Target, an HTH hxlR-type domain-containing protein from Actinomycetota: MPPGTLAQRLVELERRYAVSILYASYEGCTRFNEFQQALGEIPPGTLVQRLVELERAGVLRREVRDARPPLVEYVLTGDGLRLRSVVDALAVWARA

Starting antibody Fv: VH: QVQLQESGAEVMKPGASVKISCKATGYSTKFPKMEWVKQRPGHGLEWIGEISLYDGYTYYNEKFKGKATFTADTSSNTAYMQLSSLTSEDSAVYYCARRYSSSIYWGQGTTLTVSS VL: DIELTQSPATLSVTPGDSVSLSCRASQSVEQQLHWYQQKSHESPRLLIKYADFLESGIPSRFSGSGSGTDFTLSINSVETEDFGMYFCQQKYSFPRTFGGGTKLEIK

A model of the two together, with the target as the first chain:
């Protein structure tokens, strides 16, 4: 991992809704509307911004699938998968 | 415990249609996707496609387009798969499967027998 | 479509043996590779997710490794309850695909 990668991951996780989006991703959300419904209260413009940020950080990858109309998915990368145990622990703590 | 309960076994004639149900129970949270899988003896597992339980969006494996149709009733947390124009090739066990916390959980399977 | 080739097709072992099952993808699936066990007349059961994450409730004698195209499921000290079919599945691209399976049977 290049120097500063930890700082980049922490900044992205500190953004409002970032952890909730990752949790929704681990629950199986990939399409914008799925994230919107899972998070409920997130403004659509904010959701767009967070997904772009998580993609730029290498946590999610935007995939355009061959469909009509084109299917856009945000899927976990290898780096995004490495965060699973952290997000799962936060989810357990939050439910207590 | 999250459980997927499929509808019971079906015996059908060629040319008919059948609708298989899959109800999720346990936690009451809506789940984003339900997947469908076909298993024939000696042929392994084939992914048929998926439906989003949030908005009804469907994606079908090209092999099953025109054969399978997915619907869902979000108020009852139930997904459906209709198989049309049945032939003997459709005789199989059909599973629903659900994503949860990056995991997948399977229904008990629905056995479909198509015979004359 | 991404093909998954599992080998061997059948593996005959004695309880207590340690075994490895192979799954090879026709192109990279990164770590989007999952392992299932299926016993006779039962639905599949998730064992390993994302190539190497052990599912909750699965015995620690099961482990997974690999990324990209070559993946391995390992069982240390096979127990009698472990006999059955093992499938790999990729969720990297559509359509999702499964391997043909490896039958683990008693020698």
């Amino acid at each position: 991992m290049p120097p500063g990668t930890l700082a980049q991951r922490l900044v992205e996780l500190e953004r409002r809704y970032a952890v909730s989006i990752l949790y929704a991703s681990y629950e199986g959300c990939t399409r914008f509307n799925e994230f919107q419904q899972a998070l409920g209260e997130i403004p659509p413009g904010t959701l767009v911004q967070r997904l772009v940020e998580l993609e730029r950080a290498g946590v999610l990858r935007r995939e355009v699938r061959d469909a009509r109309p084109p299917l856009v998915e945000y899927v976990l990368t290898g780096d995004g998968l490495r965060l699973r145990s952290v997000v799962d622990a936060l989810a357990v703590w939050a439910r207590a | 415990q999250v459980q997927l309960q499929e509808s019971g076994a079906e015996v059908m004639k060629p040319g008919a249609s059948v609708k298989i149900s899959c109800k999720a129970t346990g936690y009451s949270t809506k789940f984003p996707k339900m997947e469908w899988v076909k298993q024939r003896p000696g042929h392994g597992l084939e992914w048929i496609g998926e439906i989003s339980l949030y908005d009804g969006y469907t994606y079908y494996n090209e092999k099953f387009k025109g054969k399978a149709t997915f619907t869902a009733d979000t108020s009852s947390n139930t997904a459906y798969m209709q198989l049309s124009s049945l032939t003997s090739e459709d005789s199989a066990v059909y599973y629903c499967a659900r994503r949860y916390s990056s995991s997948i959980y399977w229904g008990q399977g629905t056995t479909l027998t198509v015979s004359s | 479509d991404i093909e998954l080739t599992q080998s061997p097709a059948t593996l005959s072992v004695t309880p207590g043996d340690s075994v490895s099952l192979s799954c090879r993808a026709s192109q990279s699936v990164e770590q989007q590779l999952h392992w299932y066990q299926q016993k006779s007349h039962e639905s599949p059961r998730l064992l390993i997710k994302y190539a190497d994450f052990l599912e909750s409730g699965i015995p620690s004698r099961f482990s997974g490794s690999g990324s990209g195209t070559d993946f391995t499921l390992s069982i240390n000290s096979v127990e009698t309850e472990d006999f059955g079919m093992y499938f790999c599945q990729q969720k990297y691209s559509f359509p999702r695909t499964f391997g043909g399976g490896t039958k683990l049977e008693i020698k």

The site ran from a helix-loop-helix stretch (Y26 to A38), across a charged pair of strands bearing R61, E63, R65 and E73, to the helix carrying G78, L81, R82 and R84. Binder residues are prefixed H: or L: and numbered sequentially along each chain; target residues have no prefix. All structures and binding outcomes here were computed, not measured.

## Candidate 1

L:F94E replaced a CDR-L3 phenylalanine that lay against R65, L71 and E73. Predicted affinity was essentially unchanged. The glutamate still touched R65, but formed no salt bridge and sat near E73, so any attraction may have been offset by repulsion.

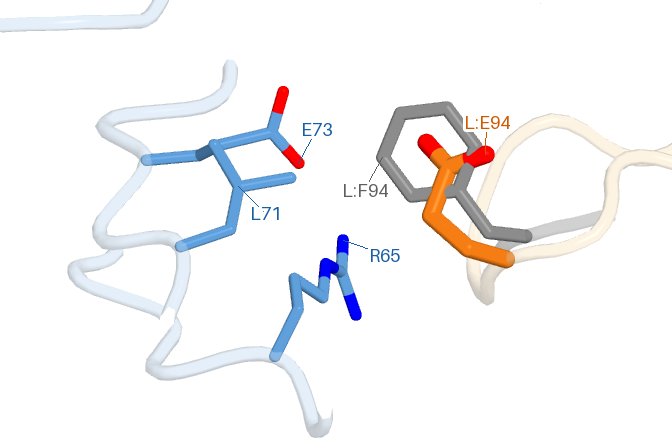
L:F94E beside R65, L71 and E73, with the old side chain gray, the new one orange and target residues blue. Dashes in these pictures mark polar contacts in a single prediction; some don't hold up in repeat predictions, and the text doesn't count them.

## Candidate 2

L:Q31D changed a CDR-L1 glutamine with no steady target contact. The result was a predicted gain, and it became the baseline. The aspartate hydrogen-bonded to the backbone of G78, while L:Y50 picked up T77 and the L76 backbone. A short carboxylate suits the exposed amides at the start of a helix, which probably helped anchor the light chain.

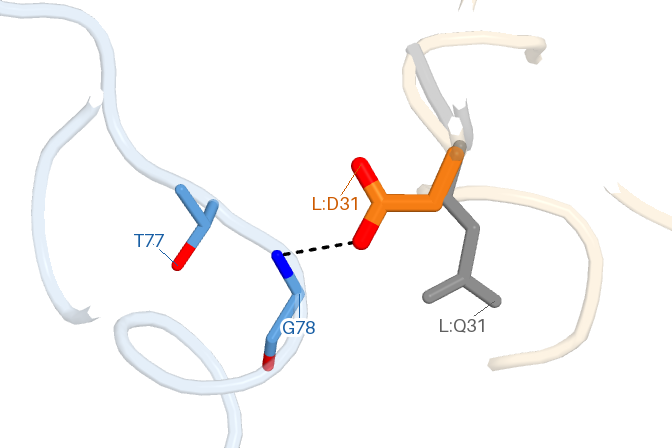
L:Q31D near T77 and G78, with the old binder laid onto the new pose.

## Candidate 3

H:Y54F removed the hydroxyl from a CDR-H2 ring resting on C29, E34, Q37 and A38. The candidate ranked level with the baseline and was not kept. The phenylalanine retained E34 and Q37, while H:F31 moved onto C29 and E34 and H:P32 lost its contacts, apparently an even exchange.

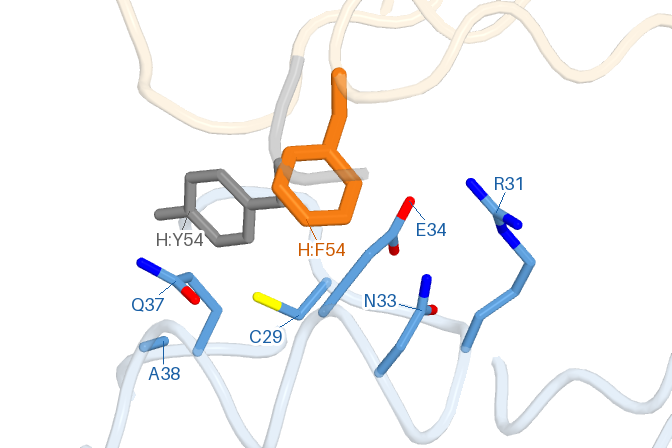
H:Y54F with C29, E34, Q37 and A38.

## Candidate 4

In CDR-L2, L:D52S replaced an aspartate that formed a salt bridge with R82. Predicted affinity hardly moved, and the baseline stood. The serine made no lasting contact, suggesting that the bridge was worth little, as is common for ion pairs exposed to water.

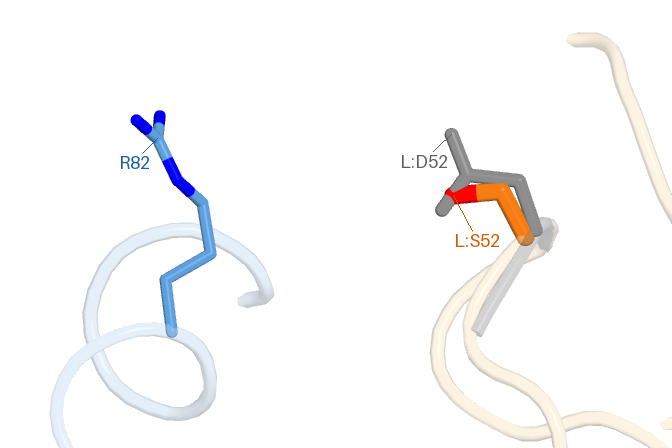
L:D52S near R82.

## Candidate 5

H:S101Q lengthened a CDR-H3 serine that hydrogen-bonded to R84 and, through its backbone, to E27. There was no real predicted change, so the serine stayed. Glutamine bonded to both residues through its backbone, which may explain why the side chain mattered little.

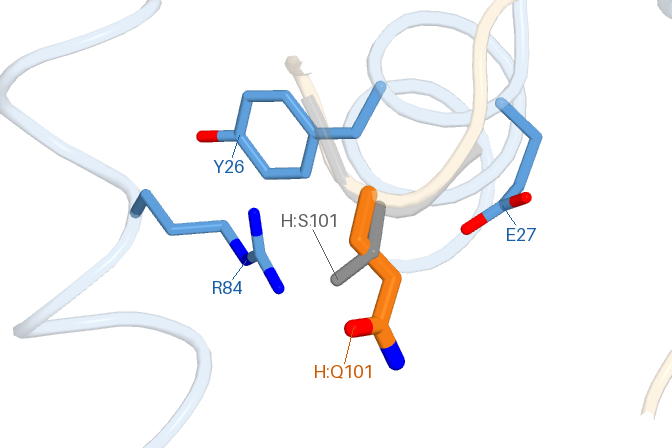
H:S101Q with Y26, E27 and R84.

## Candidate 6

H:S101N/L:Y50T/L:D52Y changed that same serine, the R82 salt-bridge partner, and a CDR-L2 tyrosine that covered L76, T77, G78 and L81. This candidate ranked worse and was dropped. H:N101 bonded to Y26 and R84, but L:T50 reached only L81 and L:Y52 merely grazed R82. Losing the broad tyrosine contact is a plausible cause, though the mutations were not separated.

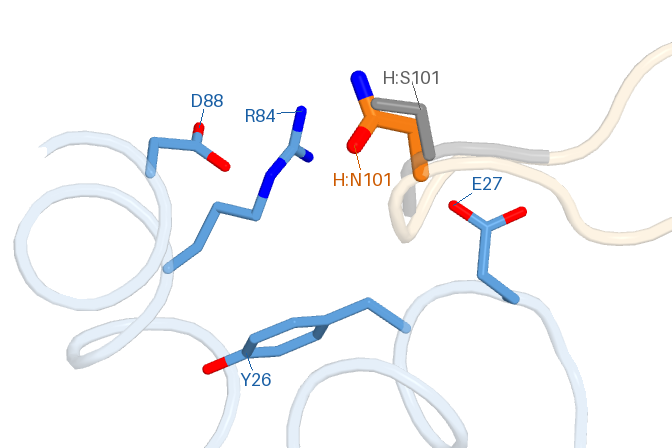
H:S101N with Y26, E27 and R84.

## Candidate 7

L:E30D shortened a CDR-L1 glutamate paired with R61. Predicted affinity held steady, and the mutation was not adopted. The aspartate scarcely reached R61, so this salt bridge also looked dispensable.

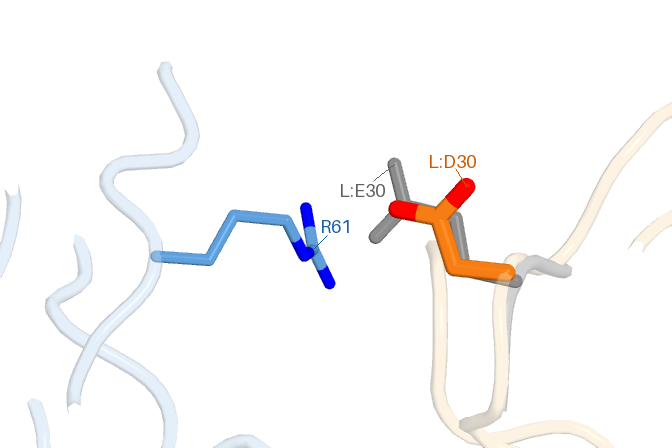
L:E30D beside R61.

## Candidate 8

H:Y54F/H:Y100Q/H:S101Q combined two earlier mutations, at the ring over C29 and E34 and the serine beside R84, with replacement of a CDR-H3 tyrosine that leaned on E27. Predicted affinity was higher, and all three entered the baseline.

H:F54 lay on N33, E34 and Q37, the H:Q101 backbone bonded to Y26 and R84, and H:Q100 had no stable contact. H:F31 took over from H:P32 on G28 and C29. Because the mutations at H:54 and H:101 had each been neutral, removing H:Y100 may have let the loops settle, but it was never tested alone and the effect could require the combination.

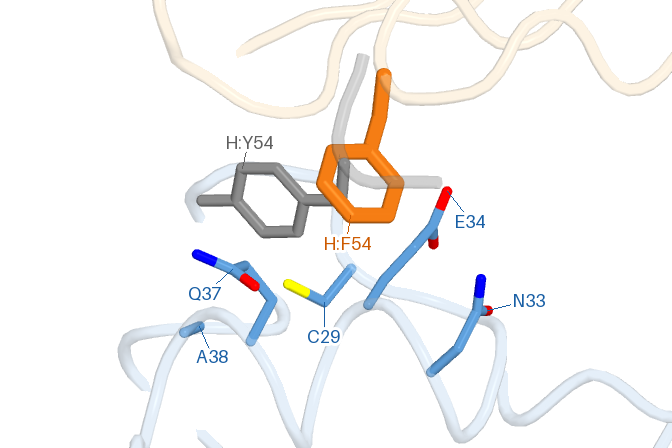
H:Y54F with C29, N33, E34, Q37 and A38.

## Candidate 9

L:K49L replaced a framework lysine lying against L81. A predicted loss followed, and the lysine was retained. Leucine touched L81 too, so the local contacts do not explain the result. Farther away, H:S52 lost its hydrogen bond to E34 and H:F31 left G28, hinting at a small change in how the Fv sat.

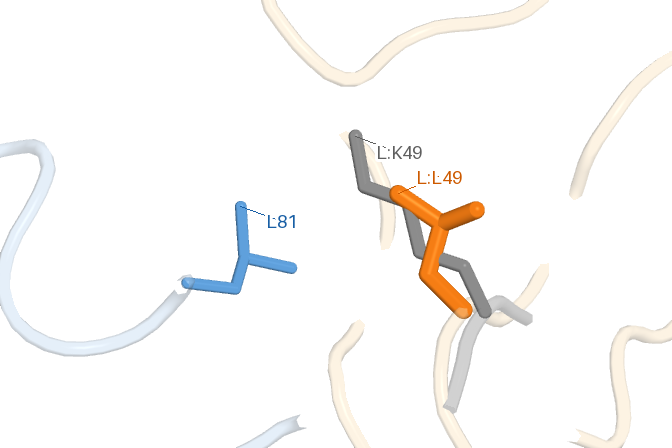
L:K49L next to L81.

## Candidate 10

H:F31Y added a hydroxyl to the CDR-H1 ring spread over G28, C29, E34, Q37 and A38. The ranking was about the same, leaving the baseline in place. Tyrosine kept most of that packing and hydrogen-bonded to the A38 backbone, but no longer lay on Q37. The ring itself seemed to be what counted.

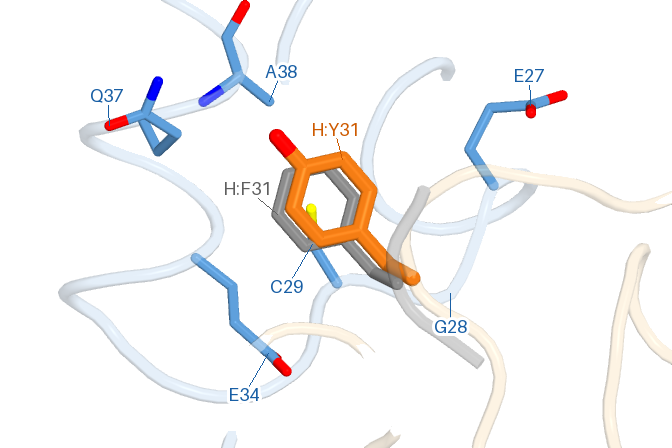
H:F31Y with G28, C29, E34, Q37 and A38.

## Candidate 11

H:Y57W/L:K49S/L:F94N altered the CDR-H2 tyrosine on R31 and L71, the lysine on L81, and the phenylalanine that by now rested on E63 and R65. Predicted affinity was lower, and none was kept. Tryptophan preserved the tyrosine's contacts, but the two smaller residues only brushed the target. The pose shifted, and H:F31 came off G28, C29 and E34. Thinner light-chain packing may have let the Fv slip, although no single mutation can be blamed.

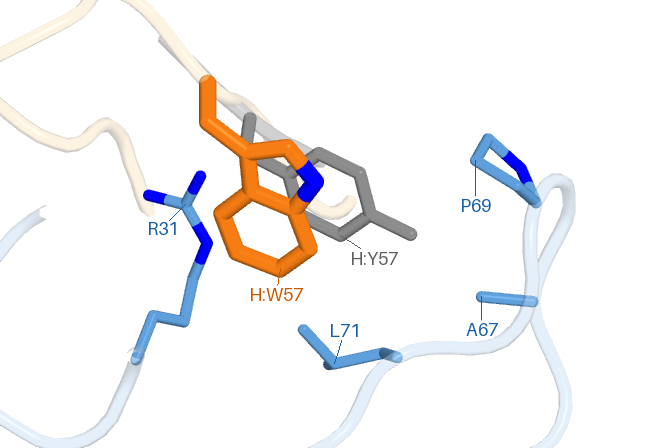
H:Y57W with R31, A67, P69 and L71.

## Candidate 12

H:Y57R/L:Y50R/L:Y92N replaced three tyrosines, which lay respectively on R31 and L71, on the patch from L76 to L81, and on R61. The combination ranked worse and was set aside. H:R57 ended up near R31 and L:R50 near R61, while L:N92 made a backbone hydrogen bond to R65 instead of R61. Again the pose moved and H:F31 lost packing. Trading rings for positive charges beside target arginines probably contributed.

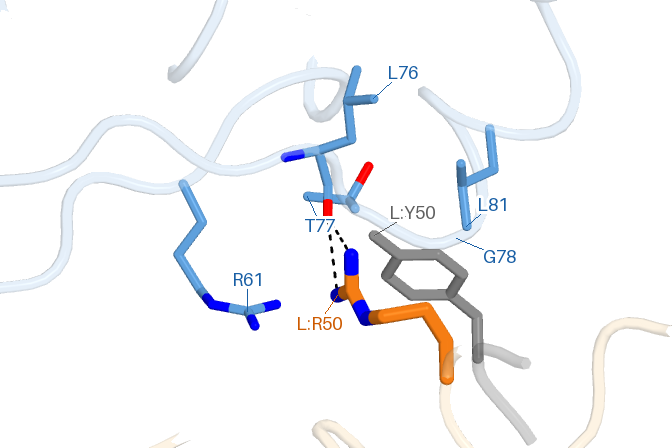
L:Y50R with R61, L76, T77, G78 and L81.

## Candidate 13

L:F94E was tried again, this time with the phenylalanine lying on E63 and R65. It gave a predicted gain and joined the baseline. The glutamate formed a salt bridge with R65 and a hydrogen bond to the D66 backbone, despite the nearby D66 carboxylate, and H:Y59 gained a hydrogen bond to E73. In candidate 1 the same glutamate had sat near E73 without bridging to R65. The intervening mutations had presumably positioned CDR-L3 where the charge could be useful.

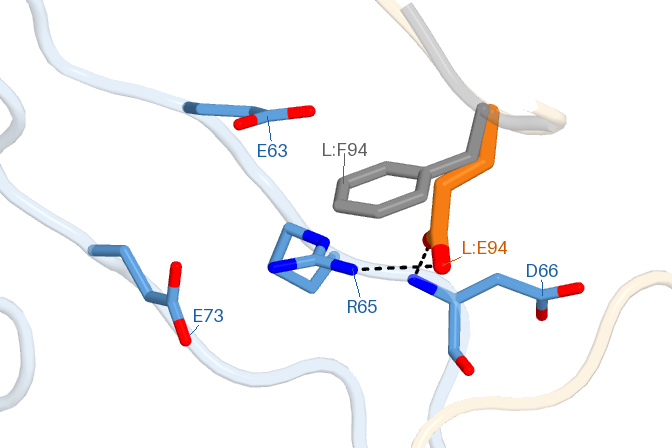
L:F94E with E63, R65, D66 and E73.

## Candidate 14

L:F53I exchanged a CDR-L2 ring on L81 and R82 for a branched aliphatic side chain. Neither a gain nor a loss was predicted, so phenylalanine stayed. Isoleucine kept both contacts and added G78, suggesting that either hydrophobic shape could cover this surface.

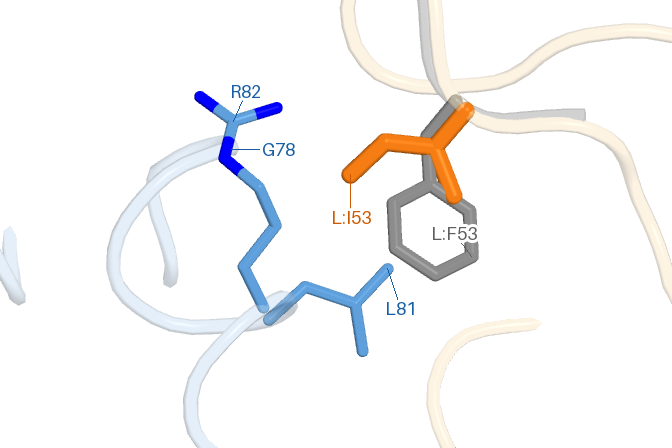
L:F53I with G78, L81 and R82.

## Candidate 15

L:R96K changed a CDR-L3 arginine that formed a salt bridge with E63 while lying close to R65. Predicted affinity fell, and the arginine remained. Lysine lost the bridge but stayed near the like charge of R65. L:E94 was now close to E63, and H:Y59 let go of E73. The longer reach and broader bonding of arginine probably held this charged network together.

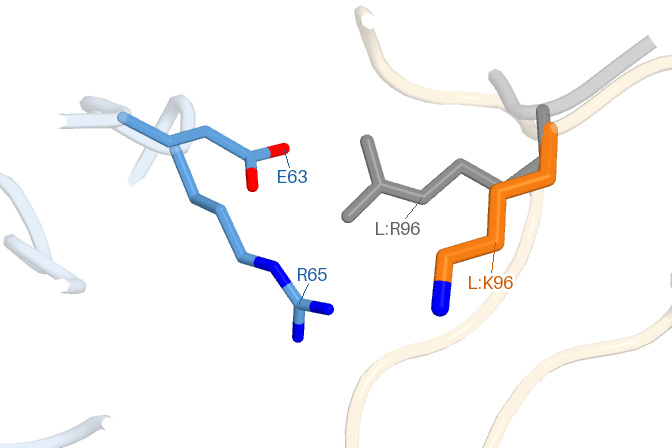
L:R96K with E63 and R65.

## The final design

Candidate 13 was the best overall, carrying H:Y54F/H:Y100Q/H:S101Q/L:Q31D/L:F94E. Its predicted affinity was far higher than that of the starting Fv, and its interface was modelled with confidence.

Final sequence: VH: QVQLQESGAEVMKPGASVKISCKATGYSTKFPKMEWVKQRPGHGLEWIGEISLFDGYTYYNEKFKGKATFTADTSSNTAYMQLSSLTSEDSAVYYCARRQQSSIYWGQGTTLTVSS VL: DIELTQSPATLSVTPGDSVSLSCRASQSVEDQLHWYQQKSHESPRLLIKYADFLESGIPSRFSGSGSGTDFTLSINSVETEDFGMYFCQQKYSEPRTFGGGTKLEIK

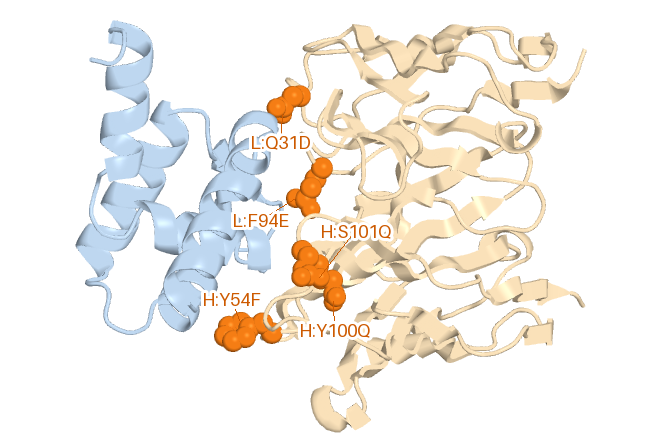
The whole final complex, with the target pale blue, the binder pale orange and side chains that differ from the start shown as orange spheres.

## What this target wants

The predictions favored a small acid at L:31 to meet the G78 backbone, glutamate at L:94 once it could reach R65, and arginine at L:96 to pair with E63. On the heavy chain they favored an aromatic ring at H:31 over G28, C29 and E34, in a setting of H:F54, H:Q100 and H:Q101 that helped only as a tested group. H:K33 and H:S52 supplied polar contacts to E34, and H:D55 paired with R31.

Rings at H:57, L:50 and L:92 covered R31 and L71, the L76 to L81 patch, and R61, though the evidence for keeping them came from combined mutations. L:53 accepted either hydrophobic residue tried, and the salt bridges from L:30 and L:52 were individually expendable.

The predictions argued against replacing L:K49, substituting lysine for L:R96, shrinking several packing residues at once, and placing positive charges beside R31 and R61.